Designing a minibinder against GrpE

A phenylalanine sits amid a long, largely hydrophobic stretch of helical surface on GrpE from Desulfurella, the target of a 67-residue binder built from two helices. Structures and effects on binding alike are computed judgments of a modelled interface, and none is measured.

Target: MNNQDDNIDETIQINQNAQNTENDYKTDENQTQQEPKDELTELKEQLDKQKDTYLRLLAEFDNFRKRAEREKFEIADFIKGSVVGDFLPILDSLEKAQLACANDESIRSGIELVIKAFKQLLEKYEIKEIDTECEFDPNLHEALMTVESDKPNKIVQVFEKGYTYKDKLLRPAKVSVGKINEDKNEEV

Starting binder: MNPISRERRKRIRRENHEQVFEDFDELMRLLRENISPDEEARIMADVIIEEYEYVMRFRRRGLEAAR

Modelled complex:
Amino acid sequence: MNNQDDNIDETIQINQNAQNTENDYKTDENQTQQEPKDELTELKEQLDKQKDTYLRLLAEFDNFRKRAEREKFEIADFIKGSVVGDFLPILDSLEKAQLACANDESIRSGIELVIKAFKQLLEKYEIKEIDTECEFDPNLHEALMTVESDKPNKIVQVFEKGYTYKDKLLRPAKVSVGKINEDKNEEV
Amino acid sequence: MNPISRERRKRIRRENHEQVFEDFDELMRLLRENISPDEEARIMADVIIEEYEYVMRFRRRGLEAAR
């Protein structure tokens, strides 16, 4: 990505320096040799300038390299959250099973124990459930439908829970969003 | 970059992924141990465990390929 550009710049500068010291003087050597003292002072200034530029480029490259390493680590860390996130459908299935067995206390209590343990694992891995007692936010929620409601743009029903890992989205909450029906007139 | 620091970071990352798998393996064991003898509950738990095993096979193959 940027490595080839940096290498090309360094190579071109080295080649041009070697080429310029001999090639330019061959074309107009008499004019460049008329004032050797001014030439020496100018060459020293150019050397210092190139040295300063080279040192700045090294520092900029080192800063870029450190930032690139930090970004790679942040991506690798998010992949860990993504691995845990692949188990979220299992939690969805557990919660559906809990609702399906609501009338059988022995089944319900066993499933509730596992759900509680699952949620403790999510907390351990810094995975948080997305808040759905609020207005719709397209950065956190996915609207599957709109429904008639007294409070427009407010989430009405949650079809699938959403989660974040360290404030980054793992999956959106799938919800319905309220809207006011235009045909709903004031009969009250 | 210090080679010892690179190897230490690589080992910590690998150990973190293994901890995730161990935690969820234990979670599935907890599910199996707390299944009601009711046939409907067992069927639901079996479906959930199959989903888990599918995810685990996919992720373990991905980790082995990255080696």

That phenylalanine is the target's F87. Every mutation is in the binder, and each mutant is compared with the parent, the best design so far.

Q: What does N16Q/N34V do in the first helix?

A: It is predicted to bind far better and becomes the parent. Q16 lies against target A76 and I79, where N16 met K80. V34 rests on target G110, which N34 only grazed, and a glycine plausibly leaves room for a nonpolar neighbour. Binder I4 also gains target A68, E71 and K72, while S36 leaves I107. Neither mutation can be credited alone.

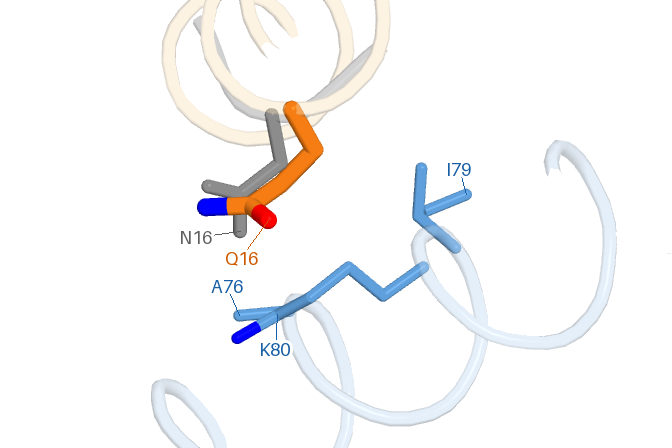
N16Q beside target A76, I79 and K80, with the old binder laid onto the new pose, the old side chain gray, the new one orange and the target blue. These views use one predicted model apiece and draw its polar contacts as dashes; a bond that most other predictions lack is treated as absent in the text.

Q: How does I4V/Y52D fare?

A: It scores far below the parent, with no reliable pose. Valine shortens the N-terminal contact with target A68, E71 and K72. In the second helix, aspartate replaces a ring that covered target F87 and I90, and burying that charge is probably costly.

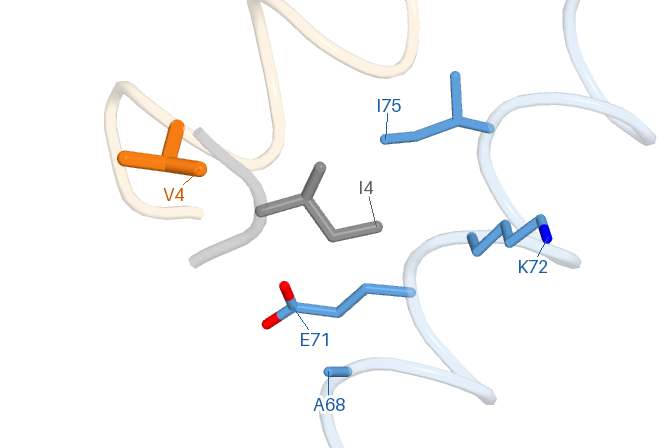
I4V, overlaid on the parent's pose, with target A68, E71, K72 and I75.

Q: What about M44A/E51Q in the second helix?

A: It is less likely to bind, by the model. Alanine gives up methionine's reach to target A97 and C101, and glutamine only brushes target S93, to which glutamate donated no hydrogen but made a hydrogen bond as acceptor. Binder I4 loses its contacts too, and a new salt bridge from R9 to target E69 does not compensate.

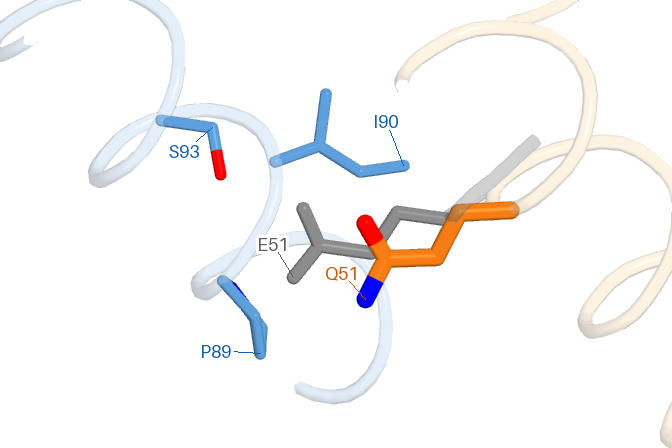
E51Q with target P89, I90 and S93.

Q: What happens with two new aromatic rings, I4Y/H17F?

A: The pair is predicted to be very damaging. F17, in the first helix, keeps histidine's contacts with target I79 and V83 and adds K80. However, Y4 finds no stable contact, and binder R9 and I12 leave target I75, suggesting that this end of the binder loosens.

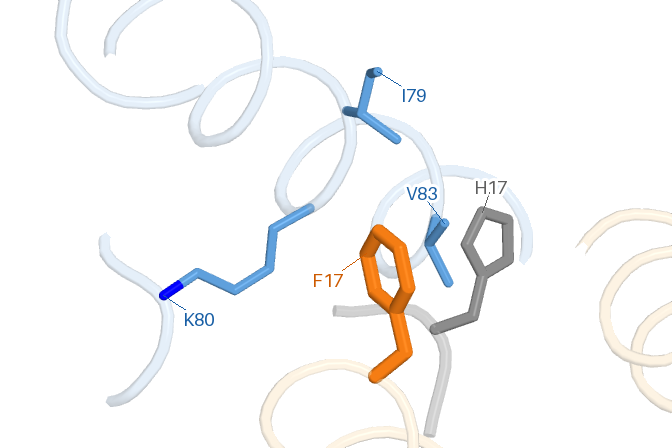
H17F with target I79, K80 and V83.

Q: And L31E/F58W, one in each helix?

A: Predicted binding is much worse, and no convincing pose emerges. L31 sat against target L94 and V114, which offer glutamate no partner for its charge. F58 had no steady contact, so position 31 is the likelier cause.

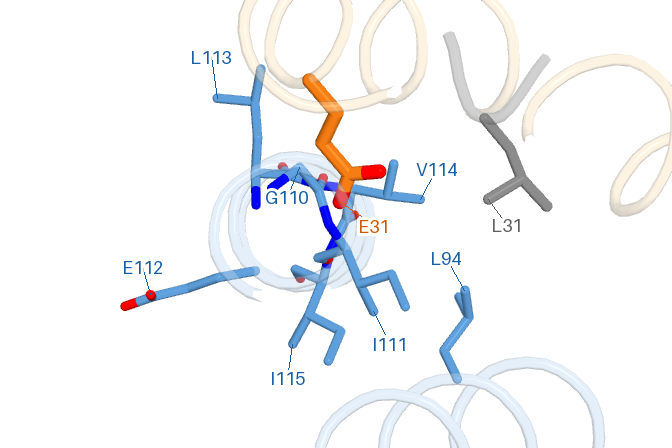
L31E, overlaid on the parent's pose, with target L94, I111 and V114 among the residues drawn.

Q: Where does I12L/F58V land?

A: It scores below the parent. I12, in the first helix, lay on target K72 and I75, but leucine makes no lasting contact, and binder I4 comes away as well. Position 58 stays off the target, so the different branching at 12 may be what matters.

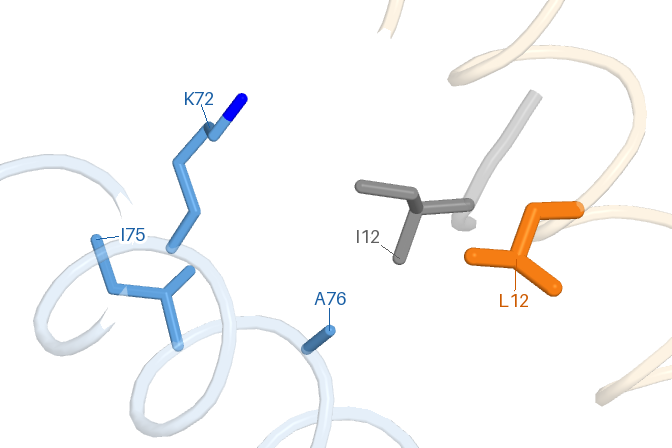
I12L with target K72, I75 and A76.

Q: What comes of V20F/L30W in the first helix?

A: By the model, it is far less likely to bind and has no dependable pose. V20 nestled among target V83, V84, F87 and Y125, and L30 lay on L113 and V114. Large rings probably overfill one or both spaces.

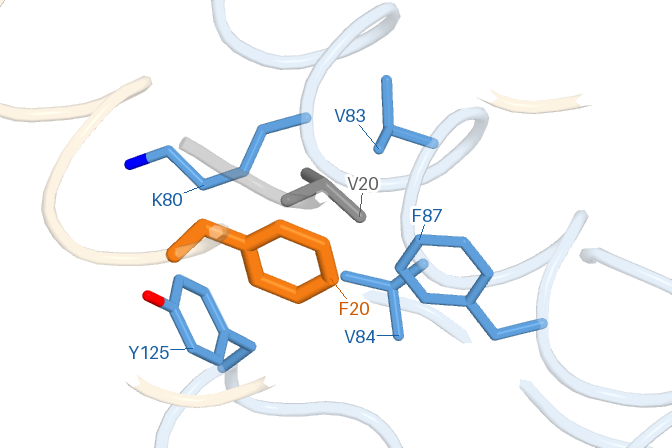
V20F with target K80, V83, V84, F87 and Y125.

Q: How does R13I/S36P compare?

A: It is predicted to be advantageous and is carried forward as the parent. I13, in the first helix, meets target I79 as arginine did, now with a wholly nonpolar side chain. In the loop between the helices, P36 reaches target I107, which serine did not hold, and may stiffen the turn. Binder Q16 adds target K80. Either mutation could supply the gain.

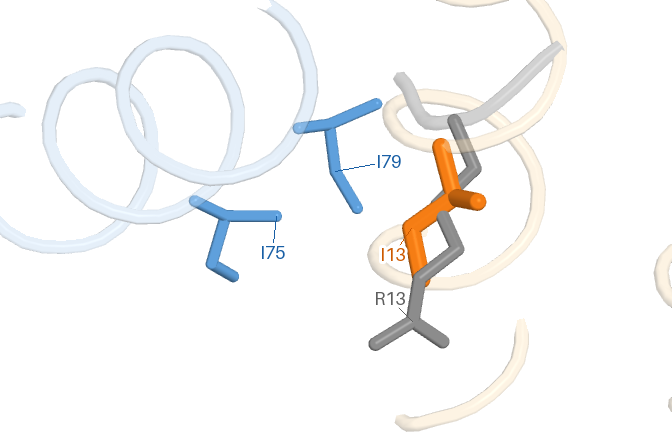
R13I with target I75 and I79.

Q: What does V34A/P36K do around that loop?

A: It is predicted to bind worse. A34 still meets target G110, with less surface to offer, while K36 loses target I107, a poor match for a charged side chain. Binder D38 picks up I107, but L30 leaves target V114.

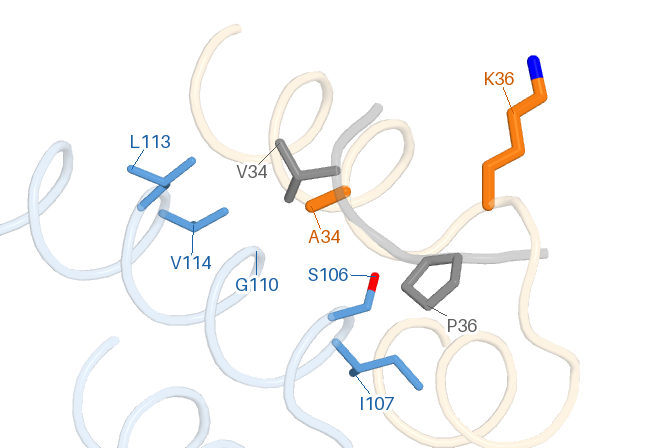
V34A and P36K with target S106, I107, G110, L113 and V114.

Q: And L31W/P36H?

A: This mutant scores below the parent. W31 touches target L94 and I111 in addition to leucine's V114, but H36 only skims S106 and I107, and binder F21 leaves target F87. Wider contact at one position does not guarantee a better fit overall.

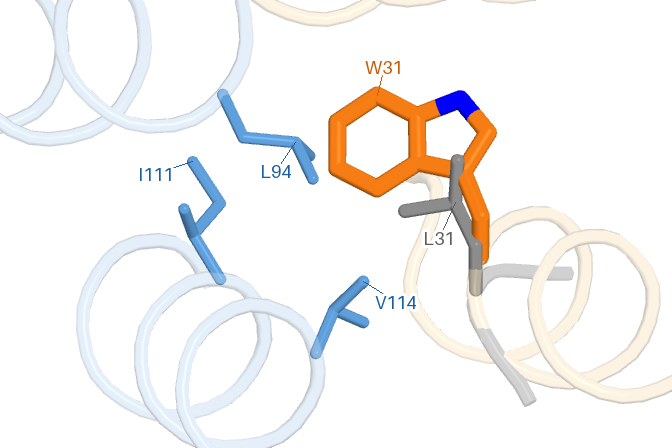
L31W with target L94, I111 and V114.

Q: What follows from Q16F/L30Y in the first helix?

A: Predicted binding falls sharply, and the pose becomes uncertain. Q16 fitted along target A76, I79 and K80, and L30 against V114. Rigid rings may crowd these spots, though neither ring tried at position 30 is tested alone.

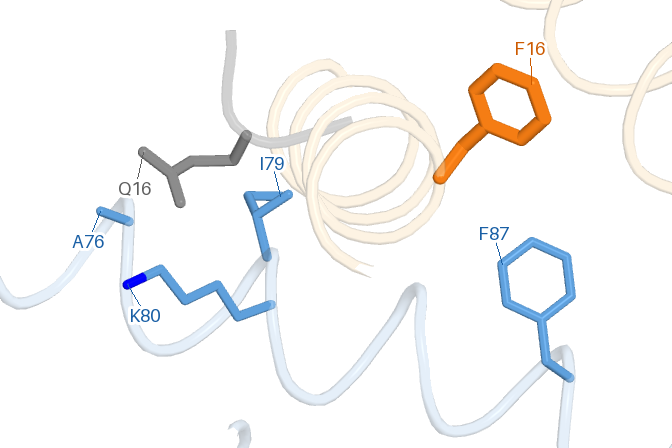
Q16F, overlaid on the parent's pose, with target A76, I79, K80 and F87.

Q: How does P3E/V55M turn out?

A: It is predicted to be damaging. P3, near the N-terminus, rested on target F64, R67 and A68. Glutamate holds none of them, perhaps being too polar and flexible, and binder I4 detaches too. In the second helix, M55 keeps target F87 but trades valine's D86 for P89 and I90.

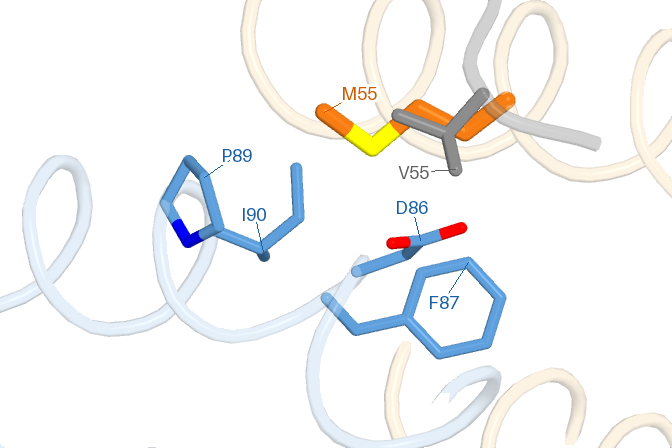
V55M with target D86, F87, P89 and I90.

Q: What about Y52L/R59N in the second helix?

A: The model makes binding less likely. L52 keeps tyrosine's partners, target F87 and I90, with a smaller surface. R59 formed a salt bridge with target D86 and hydrogen bonds to the side chain and backbone of S82. Short, neutral asparagine retains only V83 and a hydrogen bond to D86, which may explain the drop.

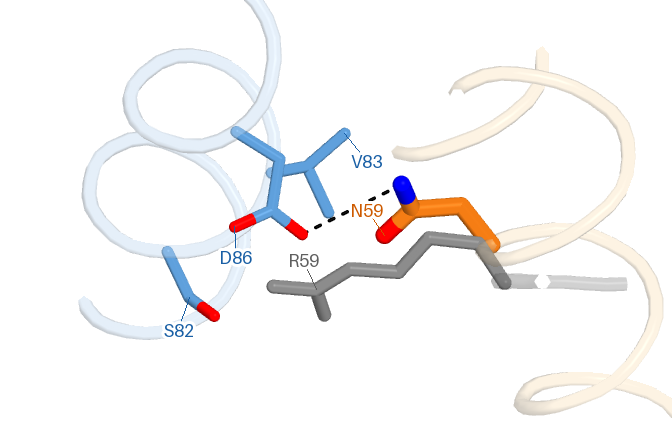
R59N with target S82, V83 and D86.

Q: What is the effect of I4M/L27E?

A: It scores far below the parent, and the model cannot place it with confidence. L27, in the first helix, was surrounded by target V114, A117, F118 and L121, a greasy setting that should disfavor glutamate. Replacing the N-terminal isoleucine with flexible methionine may add to the cost.

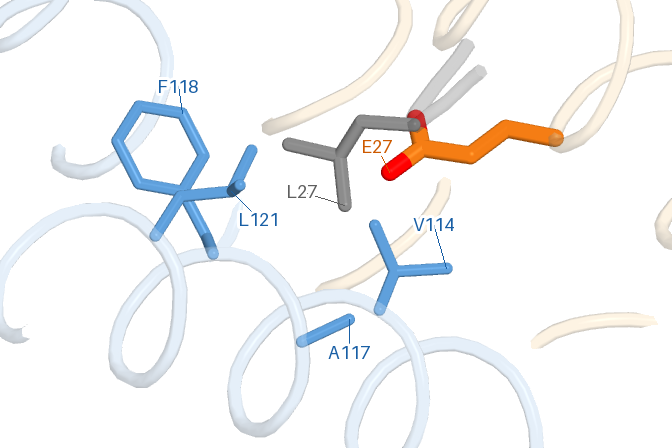
L27E, overlaid on the parent's pose, with target V114, A117, F118 and L121.

Q: How does the chemically conservative L31I/D38E fare?

A: It is predicted to bind much worse. I31 still meets target V114, and in the loop E38 loses only a faint touch on I107. Yet the pose shifts, pulling binder P3 off target F64, R67 and A68. The local contacts do not explain so large an effect.

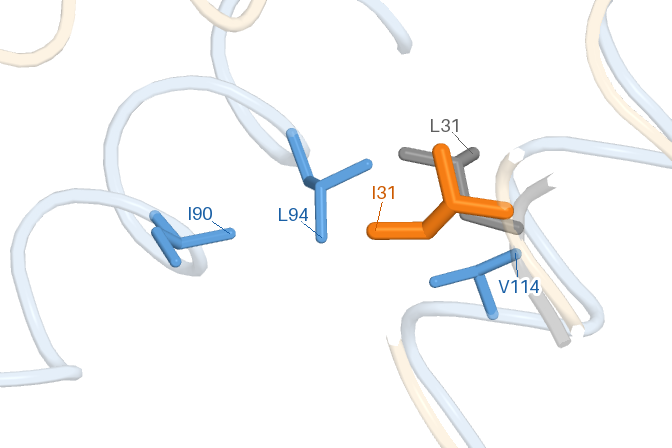
L31I with target I90, L94 and V114.

Q: What does L27F/I35L do?

A: It scores below the parent. F27 keeps all of leucine's partners and adds target L94, while in the loop L35 grazes target I111 but no longer I107. The ring may fit less comfortably, though the contacts give no clear reason.

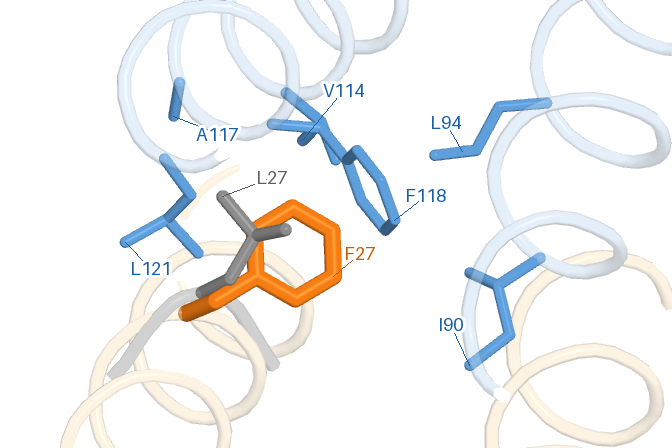
L27F with target I90, L94, V114, A117, F118 and L121.

The best design carries N16Q/N34V and R13I/S36P. It has a confidently modelled interface and is predicted to bind far better than the start.

Final binder: MNPISRERRKRIIREQHEQVFEDFDELMRLLREVIPPDEEARIMADVIIEEYEYVMRFRRRGLEAAR

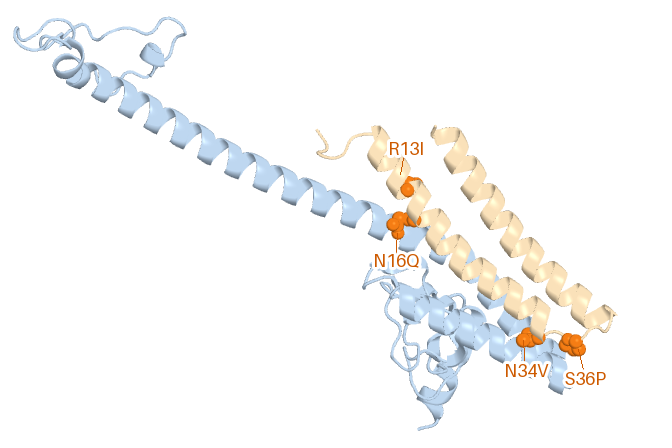
The final complex, with the target pale blue, the binder pale orange and side chains that differ from the start as orange spheres.

The predictions favor a well-fitted hydrophobic core, although paired mutations leave each position's role an inference. Binder V20, F21, F24, Y52, V55 and M56 surround target F87, while leucines at 27, 30 and 31 cover the patch around target V114. Further along, the target appears to prefer compact nonpolar residues, V34 on its G110 and P36 on its I107, with the longer M44 reaching its A97 and C101. At the other end, binder P3, I4, I12, I13 and Q16 follow the target helix from F64 to K80, and mutants that loosen this end score lower.

Polar residues are favored where they have partners: binder R59 with target S82 and D86, E51 with target S93, and D23 with target K124 and Y125. The predictions argue against charges at binder positions 27, 31, 36 and 52, large rings at 16, 20, 27, 30 and 31, and shortening M44 or R59.